Antibody substitutions against an Aerococcus PTS cellobiose transporter subunit IIA

A histidine, able both to hydrogen-bond and to pack with its ring, sat amid a helical site on our target, subunit IIA of a PTS cellobiose transporter from Aerococcus. The binder was an antibody Fv. All structures and binding effects here were model predictions, and experiments might show something different.

The target sequence: MKSSEVQQIAFQIILSSANGKTLAHDAIQLMKEDKFEEAEQKLEESNDAFIEAHNAQTELLQSYAGGEEIVMEIIMVHAQDHLMTGMSYRDMALELLEVYKRLANKD

The starting binder: VH: EVQLQQSGPELVKPGASVKMSCKASGYTLDDPYVNWVKQSHGKSLEWIGRINTDSDNTFYNQKFKGKATLTVDKSSRTAHMELRSLTSADSALYFCVRIEGRFSTAFEYWGQGTTVTVSS VL: DILLTQSPAILSVSPGERVSFSCRASQSVEFDLHWYQQRTNGSPRLVIKYITKLVSGIPSRFSGSGSGTDFTLSINSVESEDIADYYCQQGLSLPLTFGGGTKLEIK

Computed backbone of the complex, before any changes:
Amino acid sequence: MKSSEVQQIAFQIILSSANGKTLAHDAIQLMKEDKFEEAEQKLEESNDAFIEAHNAQTELLQSYAGGEEIVMEIIMVHAQDHLMTGMSYRDMALELLEVYKRLANKD
Amino acid sequence: EVQLQQSGPELVKPGASVKMSCKASGYTLDDPYVNWVKQSHGKSLEWIGRINTDSDNTFYNQKFKGKATLTVDKSSRTAHMELRSLTSADSALYFCVRIEGRFSTAFEYWGQGTTVTVSS
Amino acid sequence: DILLTQSPAILSVSPGERVSFSCRASQSVEFDLHWYQQRTNGSPRLVIKYITKLVSGIPSRFSGSGSGTDFTLSINSVESEDIADYYCQQGLSLPLTFGGGTKLEIK
Repeated sequence: MKSSEVQQIAFQIILSSANGKTLAHDAIQLMKEDKFEEAEQKLEESNDAFIEAHNAQTELLQSYAGGEEIVMEIIMVHAQDHLMTGMSYRDMALELLEVYKRLANKD
Repeated sequence: EVQLQQSGPELVKPGASVKMSCKASGYTLDDPYVNWVKQSHGKSLEWIGRINTDSDNTFYNQKFKGKATLTVDKSSRTAHMELRSLTSADSALYFCVRIEGRFSTAFEYWGQGTTVTVSS
Repeated sequence: DILLTQSPAILSVSPGERVSFSCRASQSVEFDLHWYQQRTNGSPRLVIKYITKLVSGIPSRFSGSGSGTDFTLSINSVESEDIADYYCQQGLSLPLTFGGGTKLEIK
């Protein structure tokens, strides 16, 4: 796999991860306003963005497992950081949804 | 409306080879891969492998290495699978399959299948 | 190879009943678990992708759930047109693998 192809995959991961994180952040803001249905919709959109990022990474890993030589680029290392931190952020937003729902019920 | 059109059924003798085709019709597919799946009469599905129609790079399921050969005719963008040294175990329905979009891992598009019958 | 085990081999239910199909993976498949319907003499048709995502044109009575290694396809109220074989498939790791299938019968 050529360096330019690795770079294109890395940019896709970064863009999709950034979008997914933004959507999860928007969901948290909606939770603060007790708009739980809207927050859940944003979290679903966030999940779709992270599936897109995951799929780009999966193609790279499958090519590697298939015996293709992959030229490792520093931008791909950066893309992994975006993906991992973004997914963790979304997972925490899912937990926060349950917390905010319990808080709304106790008030 | 993307359709994957496969070649017709084949009746062949043991030890022979067969070559089947798969061509996309309708609108453009961004995905370069053509995947092949075997369905035995017991209805089990087995992924045979895939070919990148732009680069000719192939990946085979280890079970089918030496049995199947995947190629592409770049002028017509038609994918082919050849099965060699046929036995009754190779009698099955063979699908070509593709994804929608660029990075999906789900098979949205399935050909109608090519039946191979090895007379023994 | 990731083994997908579907159970039971045959489900026999009355029209209008809820039915659930089980798929277990030998290791995590992350998001990459998909469900197909195959009617007699037909090609497989994608019904659920990425565990929970209903494919366009598939009736809303179909749903998917699960995570990690345990996955479920459900039909809320079975109709006669749902008579088919159902397969799960993982898209994460090469070789791509399918479950052995579950046949749905309407008594």

Binder residues carry HC or LC, for heavy or light chain, and are numbered sequentially along each; unprefixed residues are the target's. The starting design was our first running best.

1. We began with LC F31->M + LC Y50->F + LC L92->F. LC F31 packed against I51, H54 and M87, LC Y50 lay on I51 and N55 and hydrogen-bonded to N55, and the LC L92 backbone bonded to Q62. Bearing these substitutions, the binder was predicted to bind less strongly. The M87 contact went, as did the bonds from LC position 50 to N55 and from LC E30 to H54. Losing the tyrosine hydroxyl plausibly contributed.

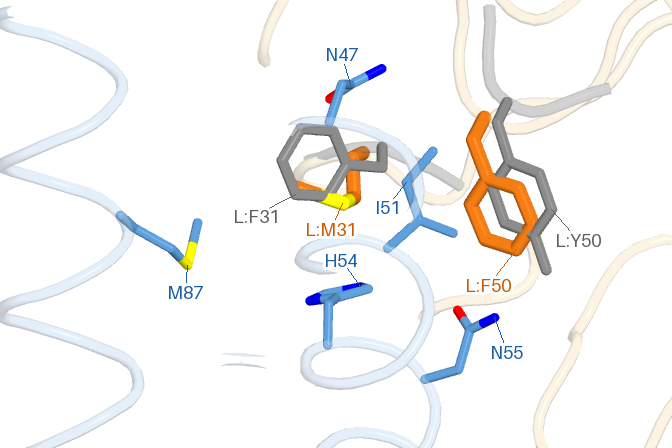
LC F31->M and LC Y50->F near I51, H54, N55 and M87, with old side chains gray, new ones orange and target residues blue. The close-ups each come from a single predicted structure, whose polar contacts are dashed; the text follows the consensus of the predictions, so the two can differ.

2. Next came HC N57->T + HC F59->Y + LC Y50->K. In CDR-H2, HC N57 hydrogen-bonded to E68 and HC F59 rested on G66, while LC Y50 covered I51 and N55. For this candidate, predicted binding was far lower. No reliable pose emerged, but a flexible, charged lysine seemed a poor replacement for a ring against isoleucine.

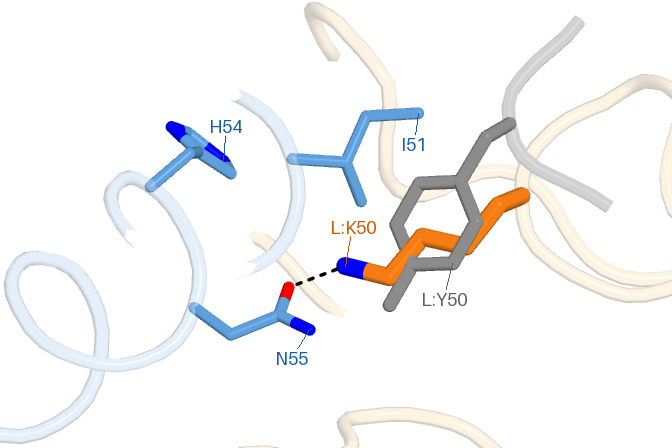
LC Y50->K beside I51, H54 and N55.

3. HC N57->G + LC D32->T + LC L92->V altered the partners of E68, H54 and Q62, respectively. Probably, these substitutions left the binder holding the target far less tightly. The complex could not be modelled with confidence. Threonine may have lacked what the aspartate's carboxylate offered the histidine ring.

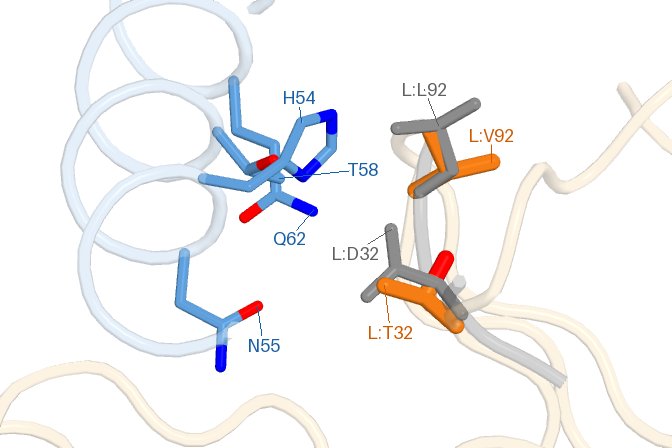
LC L92->V and LC D32->T with H54, N55, T58 and Q62.

4. In HC F103->Y + LC L94->H + LC L96->K, the CDR-H3 phenylalanine had packed on Q12, N55, A56 and E59, its backbone bonding to N55. LC L94 leaned on Q62, which LC L96 only grazed. The substitutions sharply reduced predicted affinity, and the pose became uncertain. Each added polarity to a nonpolar side chain, which could have been costly to bury.

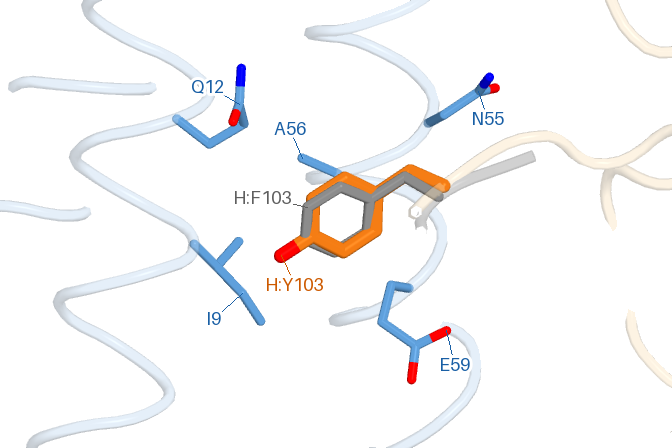
HC F103->Y among Q12, N55, A56 and E59.

5. We then saw HC R50->Y + HC F59->A + LC F31->L. HC R50 hydrogen-bonded to Q62, HC F59 covered G66, and LC F31 met I51, H54 and M87. So modified, the binder was expected to bind much less strongly, and it had no dependable placement. Glycine leaves backbone exposed for a flat ring to rest on, and alanine probably could not reach it.

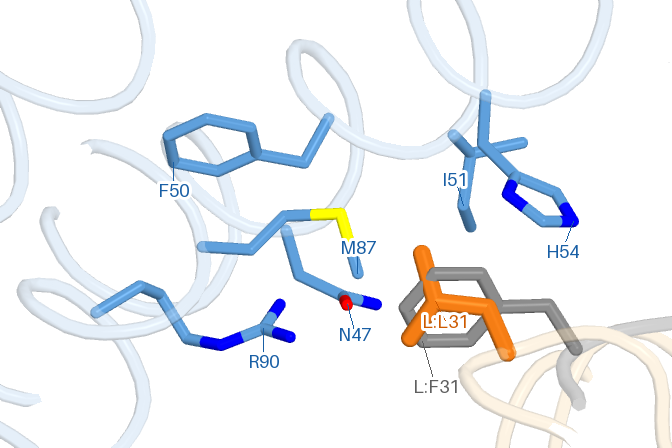
LC F31->L near I51, H54 and M87.

6. HC R50->S + HC F59->Y + HC F103->Y changed the arginine at Q62 and the rings on G66 and on the N55 to E59 stretch. Here, computed binding was much lower. With no trustworthy pose, we could only infer that serine was too short for Q62, or that the added hydroxyls fitted poorly.

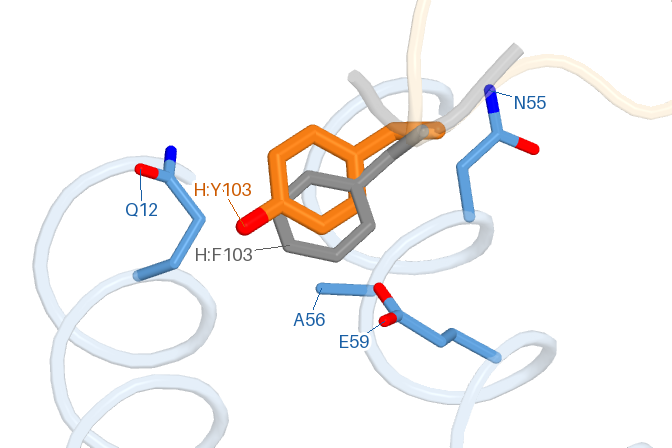
HC F103->Y facing Q12, N55, A56 and E59.

7. LC E30->N + LC D32->Y + LC Y50->V replaced the CDR-L1 acids that bonded to and packed on H54, along with the tyrosine at I51 and N55. In all likelihood, the binder now held on far less tightly. Its position was unresolved. The histidine may have missed its acidic partners, and valine's side chain could not hydrogen-bond to N55.

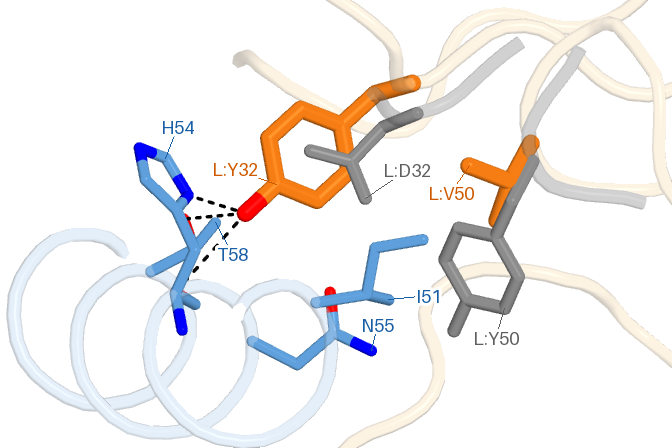
LC D32->Y and LC Y50->V alongside I51, H54 and N55.

8. Consider HC R50->G + LC K53->T + LC L92->Y. HC R50 and the LC L92 backbone both bonded to Q62, and LC K53 formed salt bridges with E44 and D48. The combination greatly reduced modelled affinity and yielded no convincing pose. Removing positive side chains at opposite ends of an acidic site was a plausible cause.

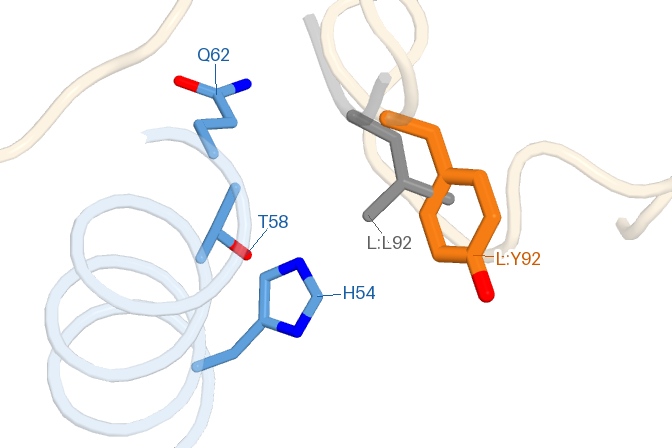
LC L92->Y, overlaid on the running best's pose, with H54, T58 and Q62.

9. With HC R102->Y + LC Y50->F + LC L94->F, the old residues had supplied a salt bridge to E59, contacts with I51 and N55, and packing on Q62. Carrying these, the binder was predicted to bind far less strongly. No pose was secure. The hydroxyl facing N55 was again missing, though the bulky new rings might equally have been responsible.

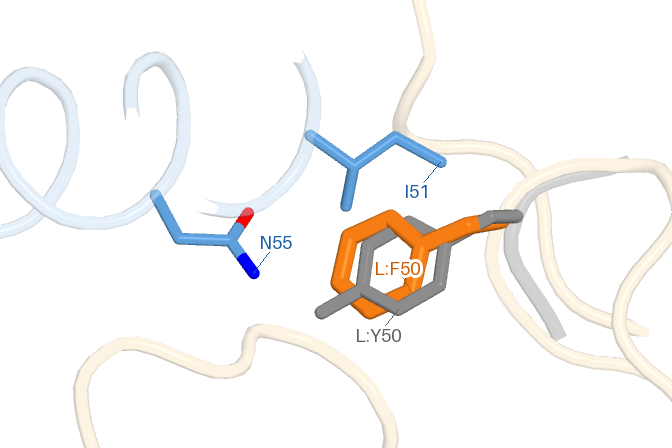
LC Y50->F next to I51 and N55.

10. HC R50->S + LC E30->P + LC Y50->D took in the partners of Q62, of H54, and of I51 and N55. For this set, expected binding was far lower, without a credible pose. Proline might have distorted CDR-L1, and aspartate brought negative charge toward a nonpolar isoleucine on an already acidic helix.

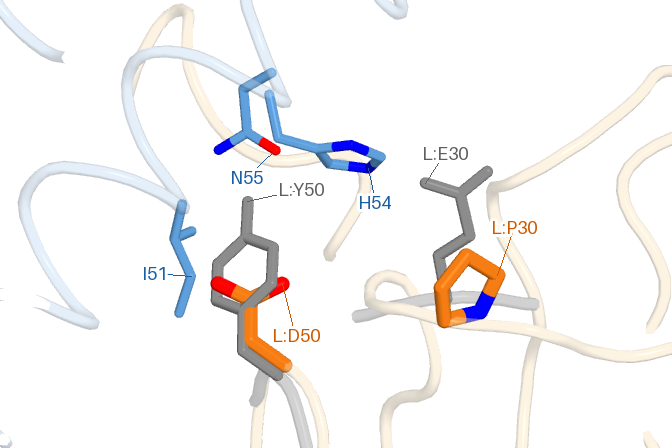
LC E30->P and LC Y50->D, overlaid on the running best's pose, near I51, H54 and N55.

11. LC F31->Y + LC D32->E + LC L92->Y changed the ring on I51, H54 and M87, the aspartate at H54, and the leucine whose backbone met Q62. These probably left the binder attached less tightly. LC Y31 now touched N47 and I51, LC E32 bonded to H54 and N55, and the LC Y92 backbone switched from Q62 to H54. LC E30 left H54 for a salt bridge with R90, and LC Y50 stopped packing on N55. The longer side chains apparently shifted the light chain, and the new bonds did not compensate.

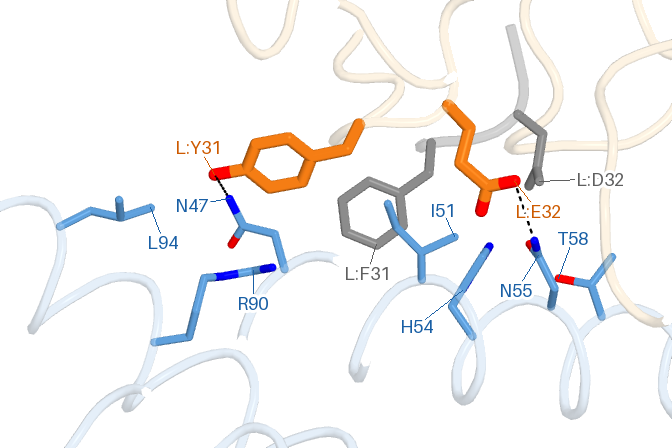
LC F31->Y and LC D32->E around N47, I51, H54 and N55.

12. HC N57->Y + HC F59->Y + LC K53->W put large aromatics in place of the residues touching E68, G66, and E44 and D48. The substitutions cut predicted affinity steeply, leaving the binding mode in doubt. Tryptophan could not pair with D48 as lysine had, and the tyrosines may have crowded CDR-H2.

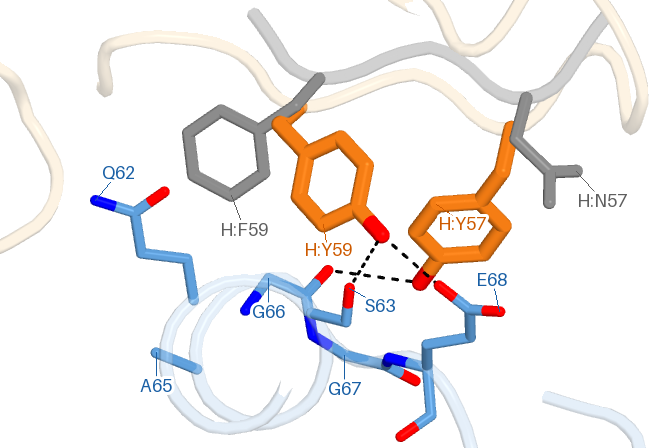
HC F59->Y and HC N57->Y near Q62, G66 and E68.

13. In HC E108->D + LC D32->L + LC K53->R, HC E108 had no lasting target contact, LC D32 engaged H54, and LC K53 paired with E44 and D48. With these in place, the binder was computed to bind much less strongly and could not be placed reliably. Suspicion fell on leucine, which could not hydrogen-bond to H54, since the other substitutions preserved charge.

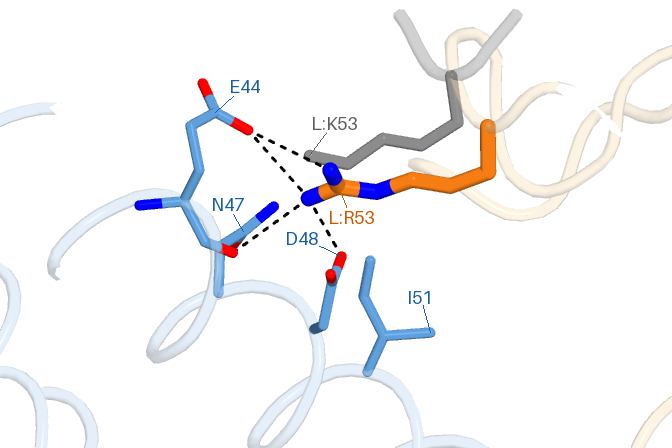
LC K53->R beside E44, N47, D48 and I51.

14. We turned to HC S104->P + LC F31->L + LC Y50->R. HC S104 just brushed N55, while the light-chain rings shared I51 and reached H54, M87 and N55. For this candidate, modelled binding was much lower, with no firm pose. Stripping both rings from I51 may have mattered, as may a proline beside HC F103.

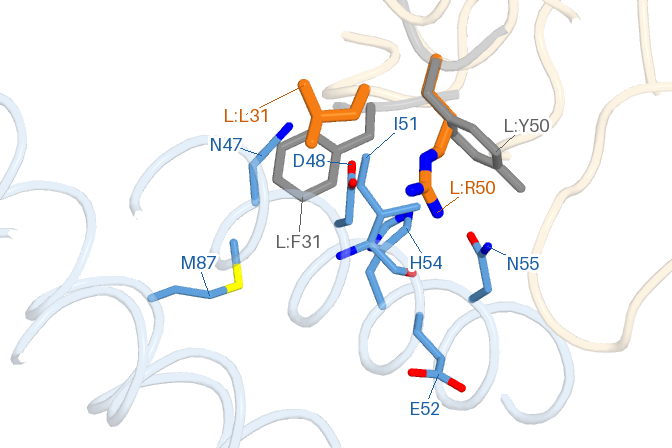
LC F31->L and LC Y50->R, overlaid on the running best's pose, with I51, H54, N55 and M87.

15. HC R102->K + HC T105->S + HC E108->D lay entirely in CDR-H3. HC R102 formed a salt bridge with E59, HC T105 skimmed N55 and T58, and HC E108 made no steady contact. Probably, these left the binder holding the target more tightly, and the candidate became the running best. None of the new side chains touched the target steadily, and HC F103 lost its backbone bond to N55. However, HC Y33 in CDR-H1 now packed on E59 and hydrogen-bonded to it. The smaller residues perhaps made room for that tyrosine.

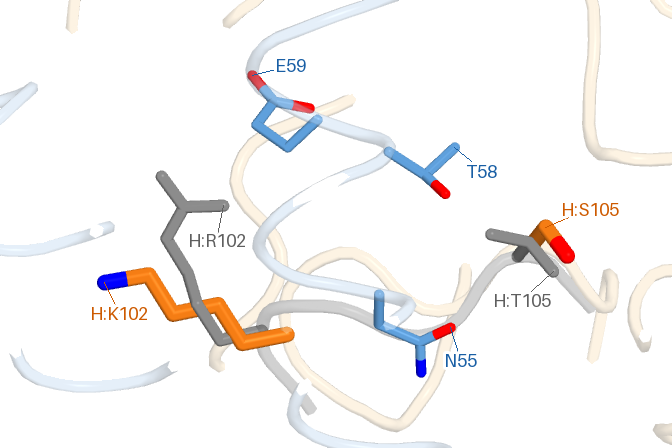
HC R102->K and HC T105->S near N55, T58 and E59.

16. Onto that running best went HC I99->G + LC F31->M + LC L92->F. HC I99 had no regular target contact, LC F31 packed on I51, H54 and M87, and the LC L92 backbone bonded to Q62. The substitutions enhanced predicted affinity and were kept. LC M31 retained I51 and H54 but not M87, and LC F92 kept the backbone bond. HC N57 let go of E68, LC K53 of E44, and LC E30 stopped packing on H54. These contacts did not explain the gain, though glycine may have let CDR-H3 settle differently. Both light-chain substitutions had appeared in candidate 1, which pointed toward LC Y50->F as the liability there, although the heavy chains also differed.

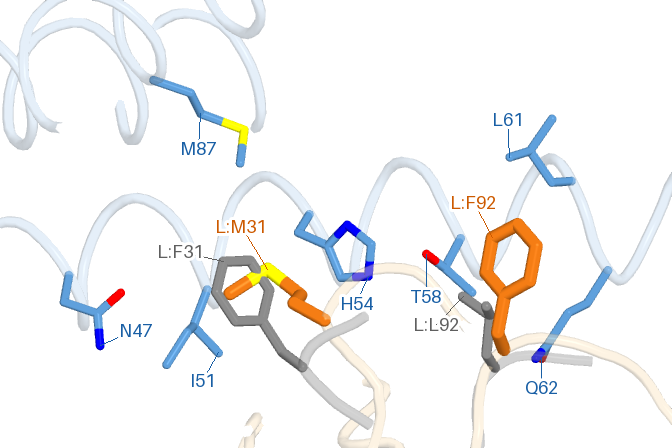
LC F31->M and LC L92->F with I51, H54, Q62 and M87.

Candidate 16 was the overall best, with a confidently modelled interface and predicted binding far above the start. It carried HC I99->G + HC R102->K + HC T105->S + HC E108->D + LC F31->M + LC L92->F, none tested alone.

Its sequence: VH: EVQLQQSGPELVKPGASVKMSCKASGYTLDDPYVNWVKQSHGKSLEWIGRINTDSDNTFYNQKFKGKATLTVDKSSRTAHMELRSLTSADSALYFCVRGEGKFSSAFDYWGQGTTVTVSS VL: DILLTQSPAILSVSPGERVSFSCRASQSVEMDLHWYQQRTNGSPRLVIKYITKLVSGIPSRFSGSGSGTDFTLSINSVESEDIADYYCQQGFSLPLTFGGGTKLEIK

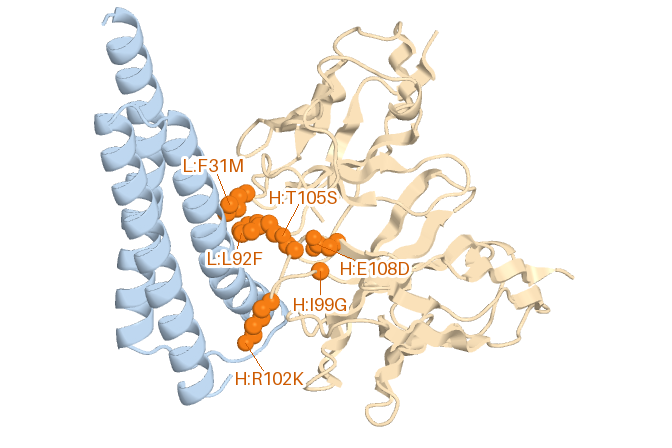
The whole final complex, with the target pale blue, the binder pale orange and the side chains that differ from the start as orange spheres.

So what did this target want? The predictions favored a short acid at H54, LC D32, beside a nonpolar side chain covering I51 and H54, LC M31. They favored tyrosine at LC position 50, with its ring on I51 and its hydroxyl at N55, and a lysine at D48, LC K53. E59 was held by the aromatics HC Y33 and HC F103, and G66 by the flat ring of HC F59. Q62 took hydrogen bonds from HC R50 and the backbones of LC G91 and LC F92, with LC L94 packed alongside.

Contacts with M87, E44 and E68 appeared dispensable, as did the E59 salt bridge once HC Y33 engaged. Although substitutions always came in groups, the predictions argued against replacing LC D32, LC Y50, LC K53 or HC R50, and against adding hydroxyls to HC F59 or HC F103. They favored preserving that core while trimming CDR-H3 side chains that made little or replaceable contact.